Engineer: The target is a putative enoyl-CoA hydratase/isomerase, LiuC, from the uncultured marine euryarchaeote AD1000_41_D11.

Target sequence: MGGGMGLICACDFVVAKDSTHFGFPEVRIGMIPAVILPYVARKLTLSKIRELFITGERFDNSRAESLGILYHESNLDALVSKIKKGGPNAQKEIKSLLNKDIFSKSSSVRDTELAMLISKIREGSECIEGINSFLEKRQPKWGK

Starting minibinder: DLSDKLLPSPYPIIVVVESVKDDDGNDYLKFLFVARGDDGWKVFEFDPDDDDDDDEVSPLLPFLEDFLR

Predicted structure:
């Protein structure tokens, strides 16, 4: 249950079936969920982490959605279709950027690094295809 | 060298999760991972209570071991 919560929080999208229950029950056996904490902190505020880690309480899909764990769409095919509309390399760059600790850097260093990244992406073939497909009112040719 | 092949995809990963009961009536989570990859979309099932039905090597296995152990 607790280790599975780390897997859930490490994924970009979480879709749950109707009878799903969640929780971080480690405290109830005198343990702490230290291994999963970095992943949980990416989805939950520290305030909510304190509540859930200390109580060990279980919660349902409604609570998990309000906490930001669950994606709002329960239809897997619909979610996959939304992801397919985006450029796969842009999505890889989004994940890479969000996994970095960009907020610990000075604003000047951060702004320079982001500008360099955007310039590189803007000149890439995927972005060129994205712009061209938009202007031509057609689907992008990245297909995956 | 196995770590490169077994690390999670850098592309979007969806997990479909379901609470199920084991033979003793305890709840556990069953997973279906759906990931965008370099060579197309990949699907991996993981049921912690099903130790003999999964013949595929999961590219998430080292990641799973950190969370399950």
């Amino acid at each position: 249950m607790g280790g599975g919560m780390g897997l859930i929080c490490a994924c970009d999208f979480v879709v749950a079936k109707d009878s799903t229950h969640f929780g971080f029950p480690e405290v109830r056996i005198g343990m702490i969920p230290a291994v999963i904490l970095p992943y949980v902190a990416r989805k939950l505020t520290l305030s909510k982490i304190r509540e859930l880690f200390i109580t060990g309480e279980r919660f349902d899909n409604s609570r998990a959605e309000s906490l930001g764990i669950l994606y709002h769409e329960s239809n897997l095919d619909a979610l996959v279709s939304k992801i397919k509309k985006g450029g796969p390399n842009a999505q890889k760059e989004i994940k890479s950027l969000l996994n970095k600790d960009i907020f610990s850097k000075s604003s000047s260093v951060r702004d320079t690094e982001l500008a360099m990244l955007i310039s590189k992406i803007r000149e890439g073939s995927e972005c060129i295809e994205g712009i061209n497909s938009f202007l031509e009112k057609r689907q992008p040719k990245w297909g995956k | 060298d196995l770590s490169d092949k077994l690390l999670p995809s850098p592309y979007p990963i969806i997990v479909v999760v379901e609470s199920v009961k084991d033979d003793d009536g305890n709840d556990y989570l069953k997973f279906l991972f759906v990931a965008r990859g370099d060579d197309g979309w990949k699907v991996f099932e993981f049921d912690p209570d099903d130790d003999d039905d999964d013949d595929e090597v999961s590219p998430l296995l080292p990641f799973l071991e950190d969370f399950l152990r």

Analyst: All structures and binding effects here come from computation, not measurement.

Engineer: The first round gives the binder histidine in place of Leu29 and glutamate in place of Arg36. What do the original residues touch?

Analyst: Leu29 grazes the target's Met1, Ile8, Thr20 and His21. Arg36 hydrogen-bonds to the target's Gln91 and the backbone of Ile83, Gly86 and Lys144, and rests on Pro88. The pair scores level with the start and is not kept. Glu36 has no steady contact, while His29 lies against the target's Met1 and bonds to its His21 backbone. A gain may offset a loss.

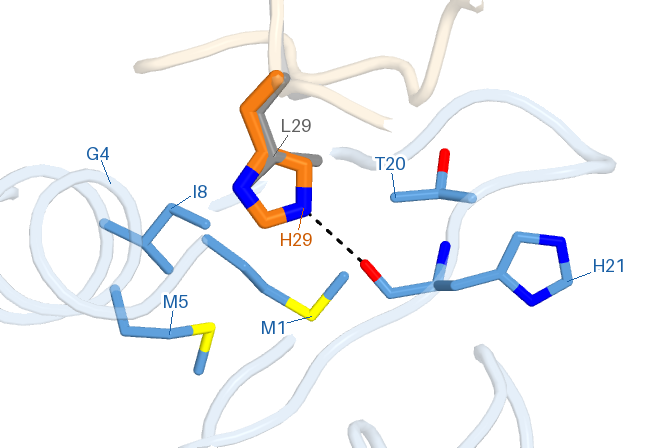
Histidine in place of Leu29, with the old side chain gray, the new one orange and target residues, including Met1 and His21, blue. The close-ups each come from a single predicted structure, whose polar contacts are dashed; some don't hold up in repeat predictions, and the text doesn't count them.

Engineer: What about aspartate in place of Tyr11?

Analyst: This loop tyrosine leans on the target's Pro88 and Lys92, and its backbone bonds to Lys95. The mutation scores about the same and is set aside. Asp11 retains only the backbone bond, which suggests the ring is dispensable.

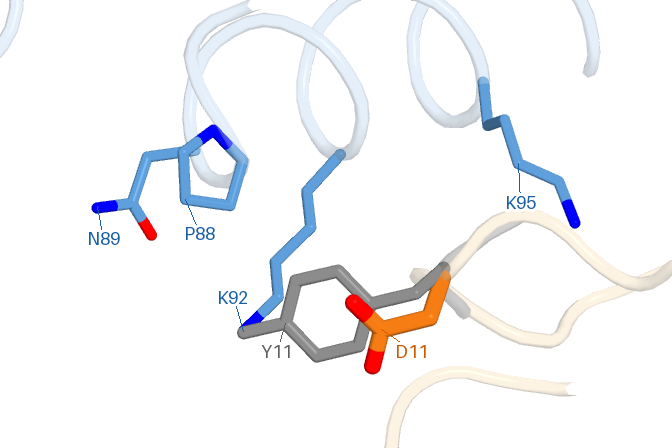
Aspartate in place of Tyr11, with target Pro88, Lys92 and Lys95.

Engineer: Next come aspartate in place of Glu18 and methionine in place of Arg36.

Analyst: Glu18 forms a salt bridge with the target's Lys17, and Arg36 has its cluster of hydrogen bonds. Together the mutations score below the running best. The shorter Asp18 touches that lysine without bridging to it, and Met36 keeps only the target's Pro88. Either loss could be responsible.

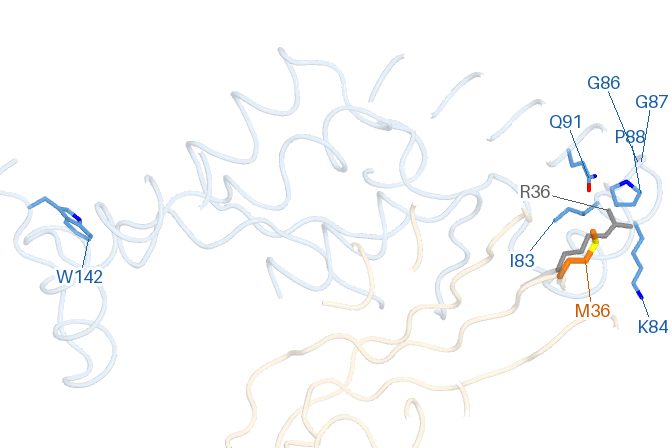
Methionine in place of Arg36, with target Ile83, Gly86, Pro88 and Gln91.

Engineer: And valine in place of Ile13, with glutamate in place of Ser19?

Analyst: Both sit in the binder's first strand. Ile13 touches the target's Cys11 and pairs backbones with Asp12 and Phe13. Ser19 meets the target's Thr20 and bonds to the His21 backbone. This design scores above the start and becomes the running best. All those contacts survive, and Glu19 adds a hydrogen bond to the His21 side chain. Its longer reach may help, but neither mutation is tested alone.

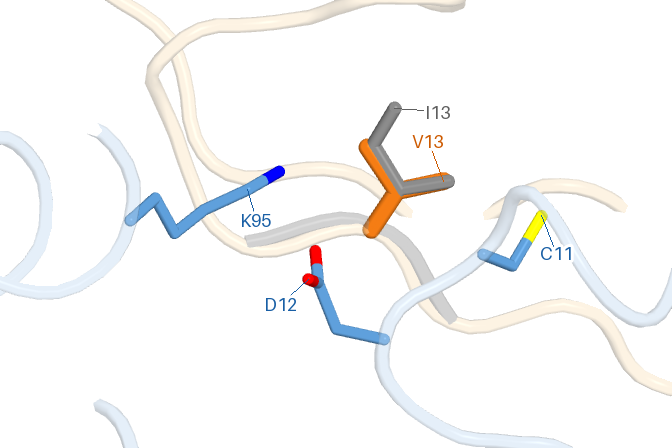
Valine in place of Ile13, with target Cys11, Asp12 and Lys95.

Engineer: On that design, how do leucine in place of Val16 and aspartate in place of Arg36 fare?

Analyst: Val16 rests on the target's Leu76, and Arg36 still bonds around the end of the target helix bearing Ile83. The result scores far below the running best. Leu16 adds contact with the target's Val15, Asp36 finds no steady partner, and the pose shifts. Extra bulk or lost hydrogen bonds could contribute, though the earlier design with Glu36 held level.

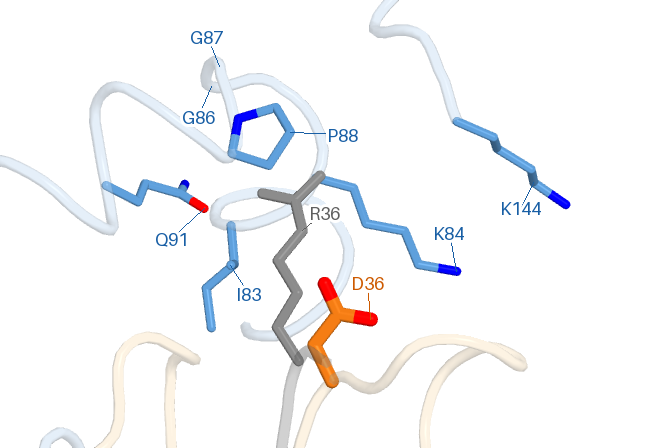
Aspartate in place of Arg36, with target Ile83, Gly86 and Gln91.

Engineer: What does valine in place of Arg36 do alone?

Analyst: It replaces the same bonds to the target's Gln91 and nearby backbone, and scores far below the running best. Val36 reaches only the target's Ile83. Arginine can donate hydrogen bonds to the exposed carbonyls at a helix end, which valine's side chain cannot. That probably matters here, with His29 perhaps compensating in the first round.

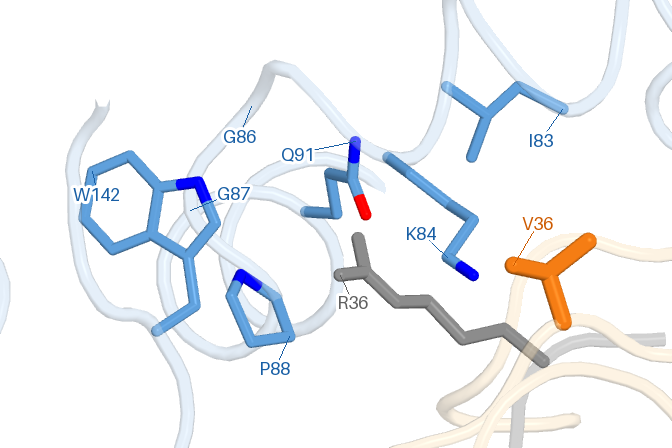
Valine in place of Arg36, with target Ile83, Gly86 and Gln91.

Engineer: Now asparagine in place of Pro8.

Analyst: Pro8, in the binder's first helix, has no steady target contact. The mutation scores above the running best and is carried forward. Asn8 only brushes the target's Asn99, but the binder's Ser3 and Asp4 now engage the target's Tyr39, and its Leu6 meets the target's Cys11. Removing proline's rigid ring may let this helix settle against the surface.

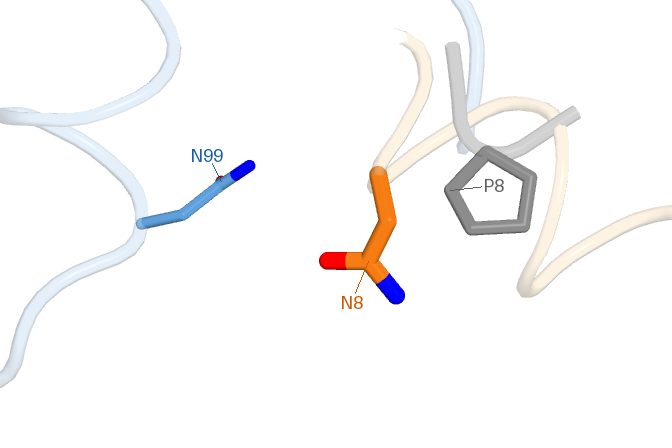
Asparagine in place of Pro8, with target Asn99.

Engineer: How about glutamate in place of Trp41?

Analyst: Trp41, on the binder's third strand, covers the target's Val80, Ile83 and Lys84. With glutamate, the design scores below the running best. Glu41 holds no steady contact, probably because a small charged group cannot replace a broad ring on this largely nonpolar patch.

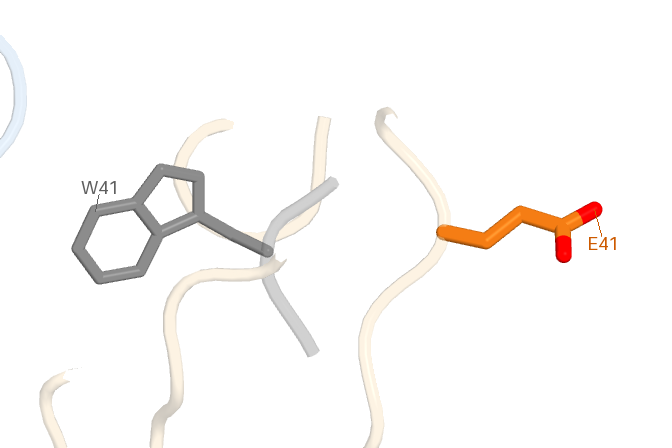
Glutamate in place of Trp41, with the old binder laid onto the new pose and no target residue near enough to draw.

Engineer: Take aspartate in place of Asn8 and valine in place of Phe63.

Analyst: Asn8 skims the target's Asn99, and Phe63 has no steady contact in the running best. The pair scores about even and is not adopted. Asp8 skims the same residue, while Val63 just reaches the target's Lys17. This fits the idea that losing proline matters more than gaining asparagine.

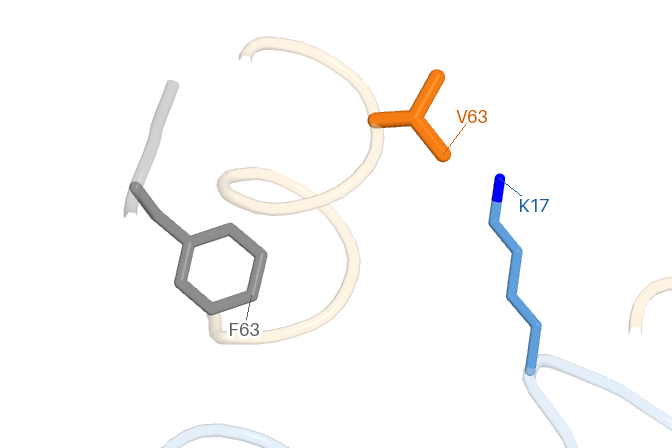
Valine in place of Phe63 near target Lys17, with the old binder laid onto the new pose.

Engineer: What happens with isoleucine in place of Arg36?

Analyst: Here Arg36 bonds to the target's Gln91 and the Ile83 and Gly86 backbone, and lies against Lys84 and Pro88. Isoleucine scores below the running best. It touches the target's Val80 and Ile83, while the binder's Trp41 loses Ile83 and Lys84. Nonpolar contact apparently fails to replace the hydrogen bonds and may disturb the tryptophan.

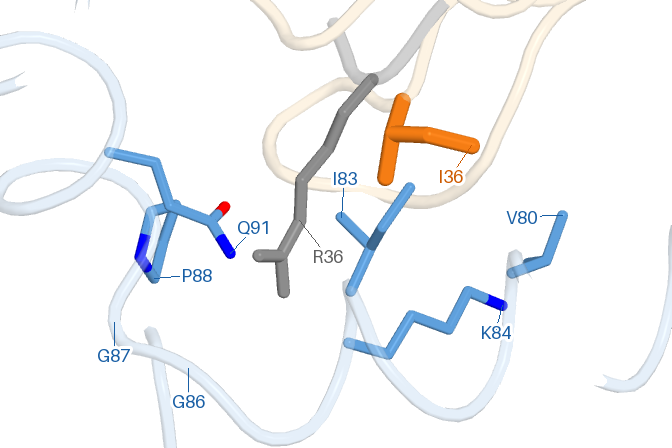
Isoleucine in place of Arg36, with target Val80, Ile83 and Gln91.

Engineer: Next are glycine in place of Leu2 and glutamine in place of Ser3.

Analyst: Leu2 touches the target's Leu7, and Ser3 its Tyr39. The design scores on a par with the running best, which stays. Gly2 nearly loses contact, while Gln3 spreads across the target's Gly6, Leu7 and Tyr39. The effects may cancel, or both may be small.

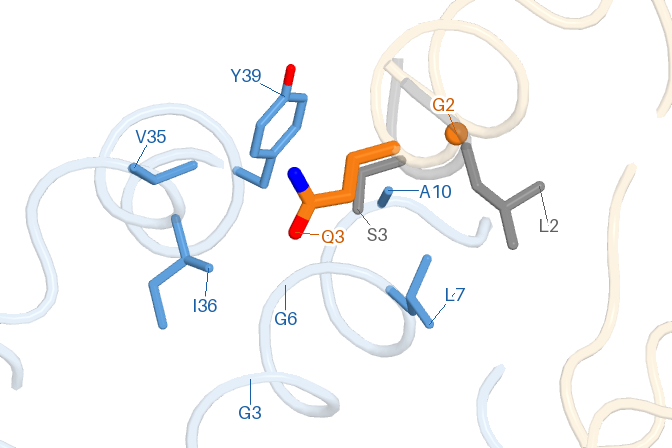
Glycine in place of Leu2 and glutamine in place of Ser3, with target Gly6, Leu7 and Tyr39.

Engineer: And serine in place of Pro10, with methionine in place of Asp38?

Analyst: Both loop residues meet the target's Lys92, Pro10 by packing and Asp38 through a salt bridge. The pair scores neither above nor below the running best and is dropped. Ser10 keeps its contact, while Met38 only grazes the target's Asn89 and Lys144. The bridge seems expendable, although the binder's Ser9 gains a possibly compensating bond to the target's Lys95.

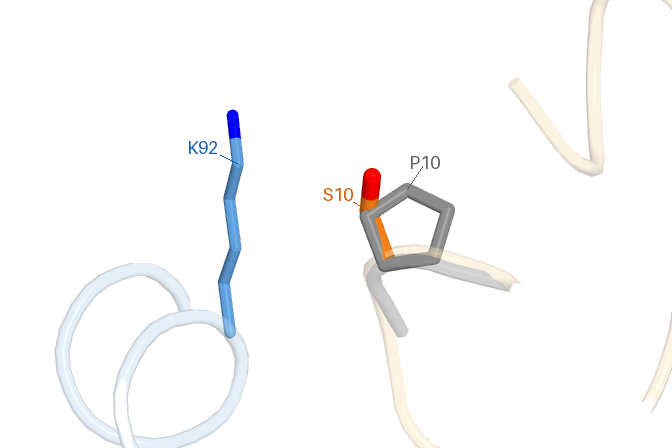
Serine in place of Pro10, with target Lys92.

Engineer: What of glutamate in place of Asp1 and leucine in place of Val15?

Analyst: Asp1 hydrogen-bonds to the target's Tyr39. The binder's Val15 touches the target's Cys11 and Val14 and pairs backbones with its Phe13 and Val15. This combination scores below the running best. Glu1 loses its contact. Leu15 keeps the pairing but trades the target's Val14 for Ile8, and the binder's Val17 leaves the target's Phe22. Leucine may crowd the strand, though the lost Asp1 bond could also count.

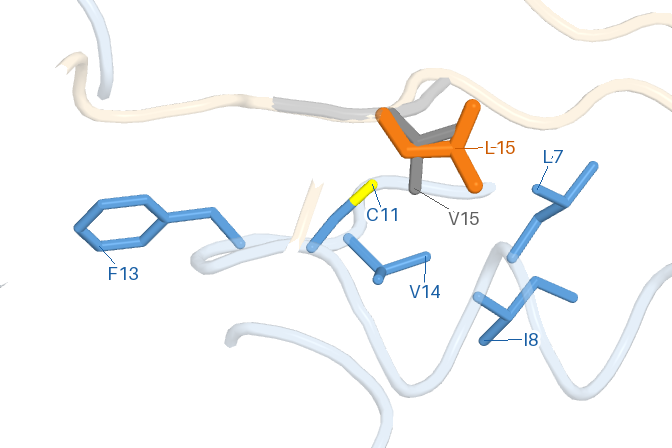
Leucine in place of Val15, with target Ile8, Cys11 and Val14.

Engineer: Suppose we have aspartate in place of Pro10 and aspartate in place of Pro59.

Analyst: Pro10 rests on the target's Lys92, and Pro59 has no steady partner. The design scores much like the running best and is left behind. Asp10 adds a salt bridge to that lysine, and Asp59 stays uninvolved. Surface charge pairs compete with water, which may explain the lack of gain.

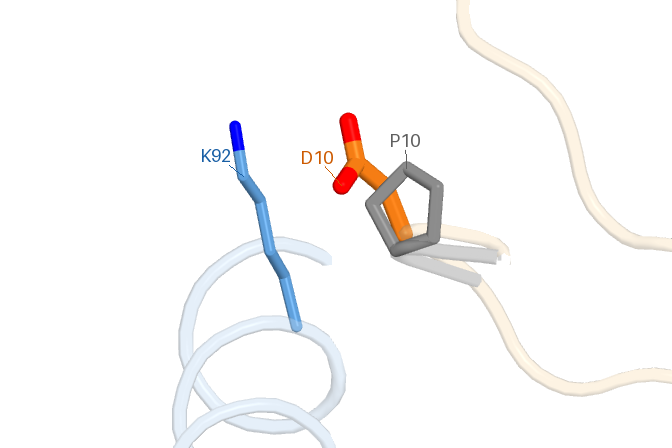
Aspartate in place of Pro10, with target Lys92.

Engineer: How does arginine in place of Leu6 do?

Analyst: Leu6 nestles against the target's Leu7 and Cys11. Arginine there scores below the running best. It makes no steady contact, and the binder's Ser3 and Leu7 come off the target's Tyr39. A charged side chain likely suits this greasy spot poorly, unseating part of the helix.

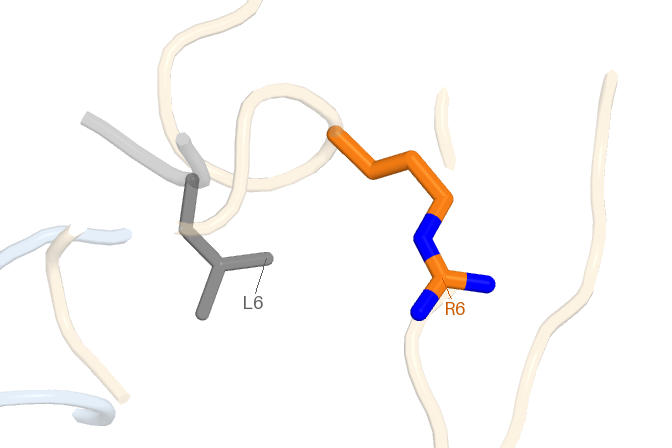
Arginine in place of Leu6, with the old binder laid onto the new pose and no target residue close enough to draw.

Engineer: Then phenylalanine in place of Val15 and aspartate in place of Glu18?

Analyst: Val15 sits on the target's Cys11 and Val14 within the paired strand, and Glu18 bridges to the target's Lys17. The two together score below the running best. Phe15 adds the target's Ile8, but the binder's Asp18 loses contact, and its Val17 loses both Ile8 and the backbone bond to Lys17. Crowding and the missing bridge are both plausible causes.

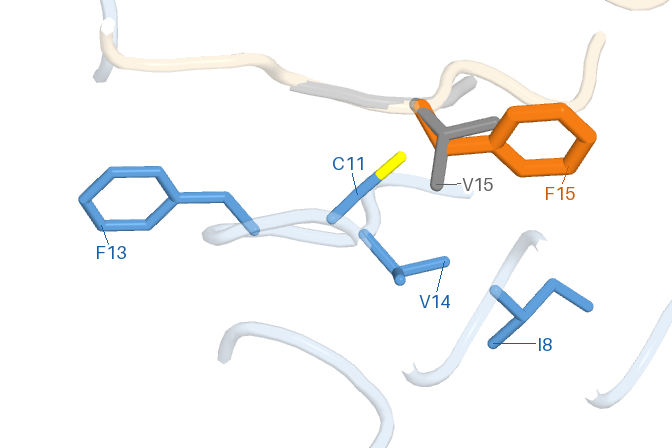
Phenylalanine in place of Val15, with target Ile8, Cys11 and Val14.

Engineer: What about asparagine in place of Phe67?

Analyst: Phe67, in the binder's second helix, has no steady target contact in this design. The mutation scores essentially the same and is not retained. Asn67 has none either, so the position appears to lie outside the interface.

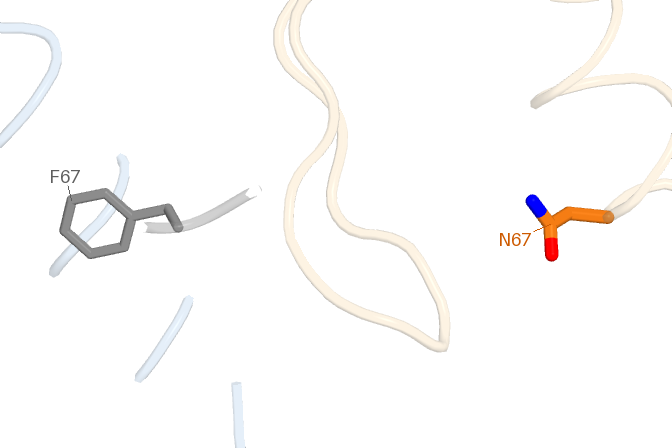
Asparagine in place of Phe67, with the old binder laid onto the new pose and no target residue within drawing range.

Engineer: And phenylalanine in place of Ser3, with asparagine in place of Asp4?

Analyst: Both touch the target's Tyr39, Asp4 also through a backbone hydrogen bond. The pair scores level, leaving the running best unchanged. Phe3 covers the target's Gly6, Leu7, Val35, Ile36 and Tyr39, and Asn4 bonds to that tyrosine. The contacts do not explain why the wider coverage brings no gain.

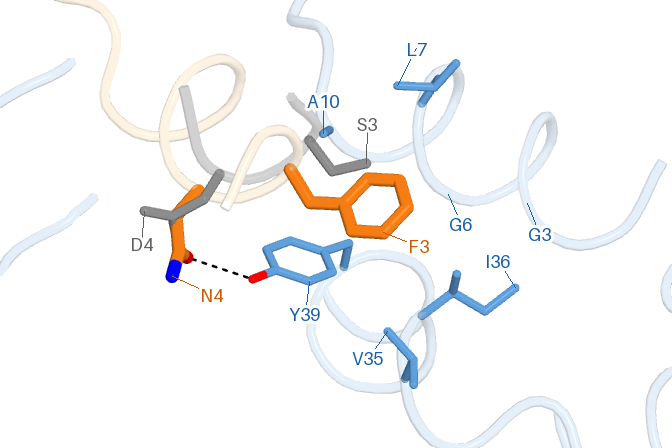
Phenylalanine in place of Ser3 and asparagine in place of Asp4, with target Val35, Ile36 and Tyr39.

Engineer: Which design comes out best overall?

Analyst: The one with asparagine in place of Pro8, valine in place of Ile13 and glutamate in place of Ser19. It scores far above the start, with a confidently predicted interface.

Final sequence: DLSDKLLNSPYPVIVVVEEVKDDDGNDYLKFLFVARGDDGWKVFEFDPDDDDDDDEVSPLLPFLEDFLR

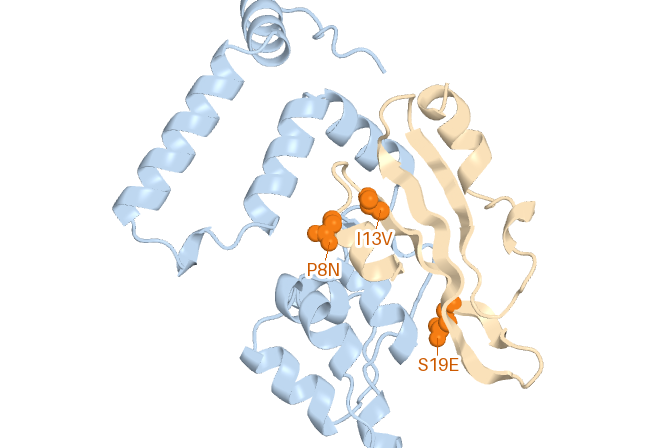
The final complex, with the target pale blue, the binder pale orange and side chains that differ from the start as orange spheres.

Engineer: So what does this target want from a binder?

Analyst: The predictions favor a strand, binder positions 13 to 19, paired with the target's backbone from Asp12 to Lys17. In the best design, valines at 13, 15 and 17 and Ile14 supply nonpolar packing. Glu18 bridges to the target's Lys17, while Glu19 reaches its His21 and Arg58. Designs with larger residues at binder positions 15 or 16, or aspartate at 18, fare worse, though always alongside a second mutation.

Single mutations give the clearest predicted preferences. Keep the binder's Arg36 for hydrogen bonds at the target's helix end, Trp41 over the target's Val80 and Ile83, and Leu6 against the target's Leu7 and Cys11. Binder positions 3, 10, 11 and 67 look tolerant. Avoid proline at 8, valine or isoleucine at 36, and charged replacements for the nonpolar side chains at 6 and 41.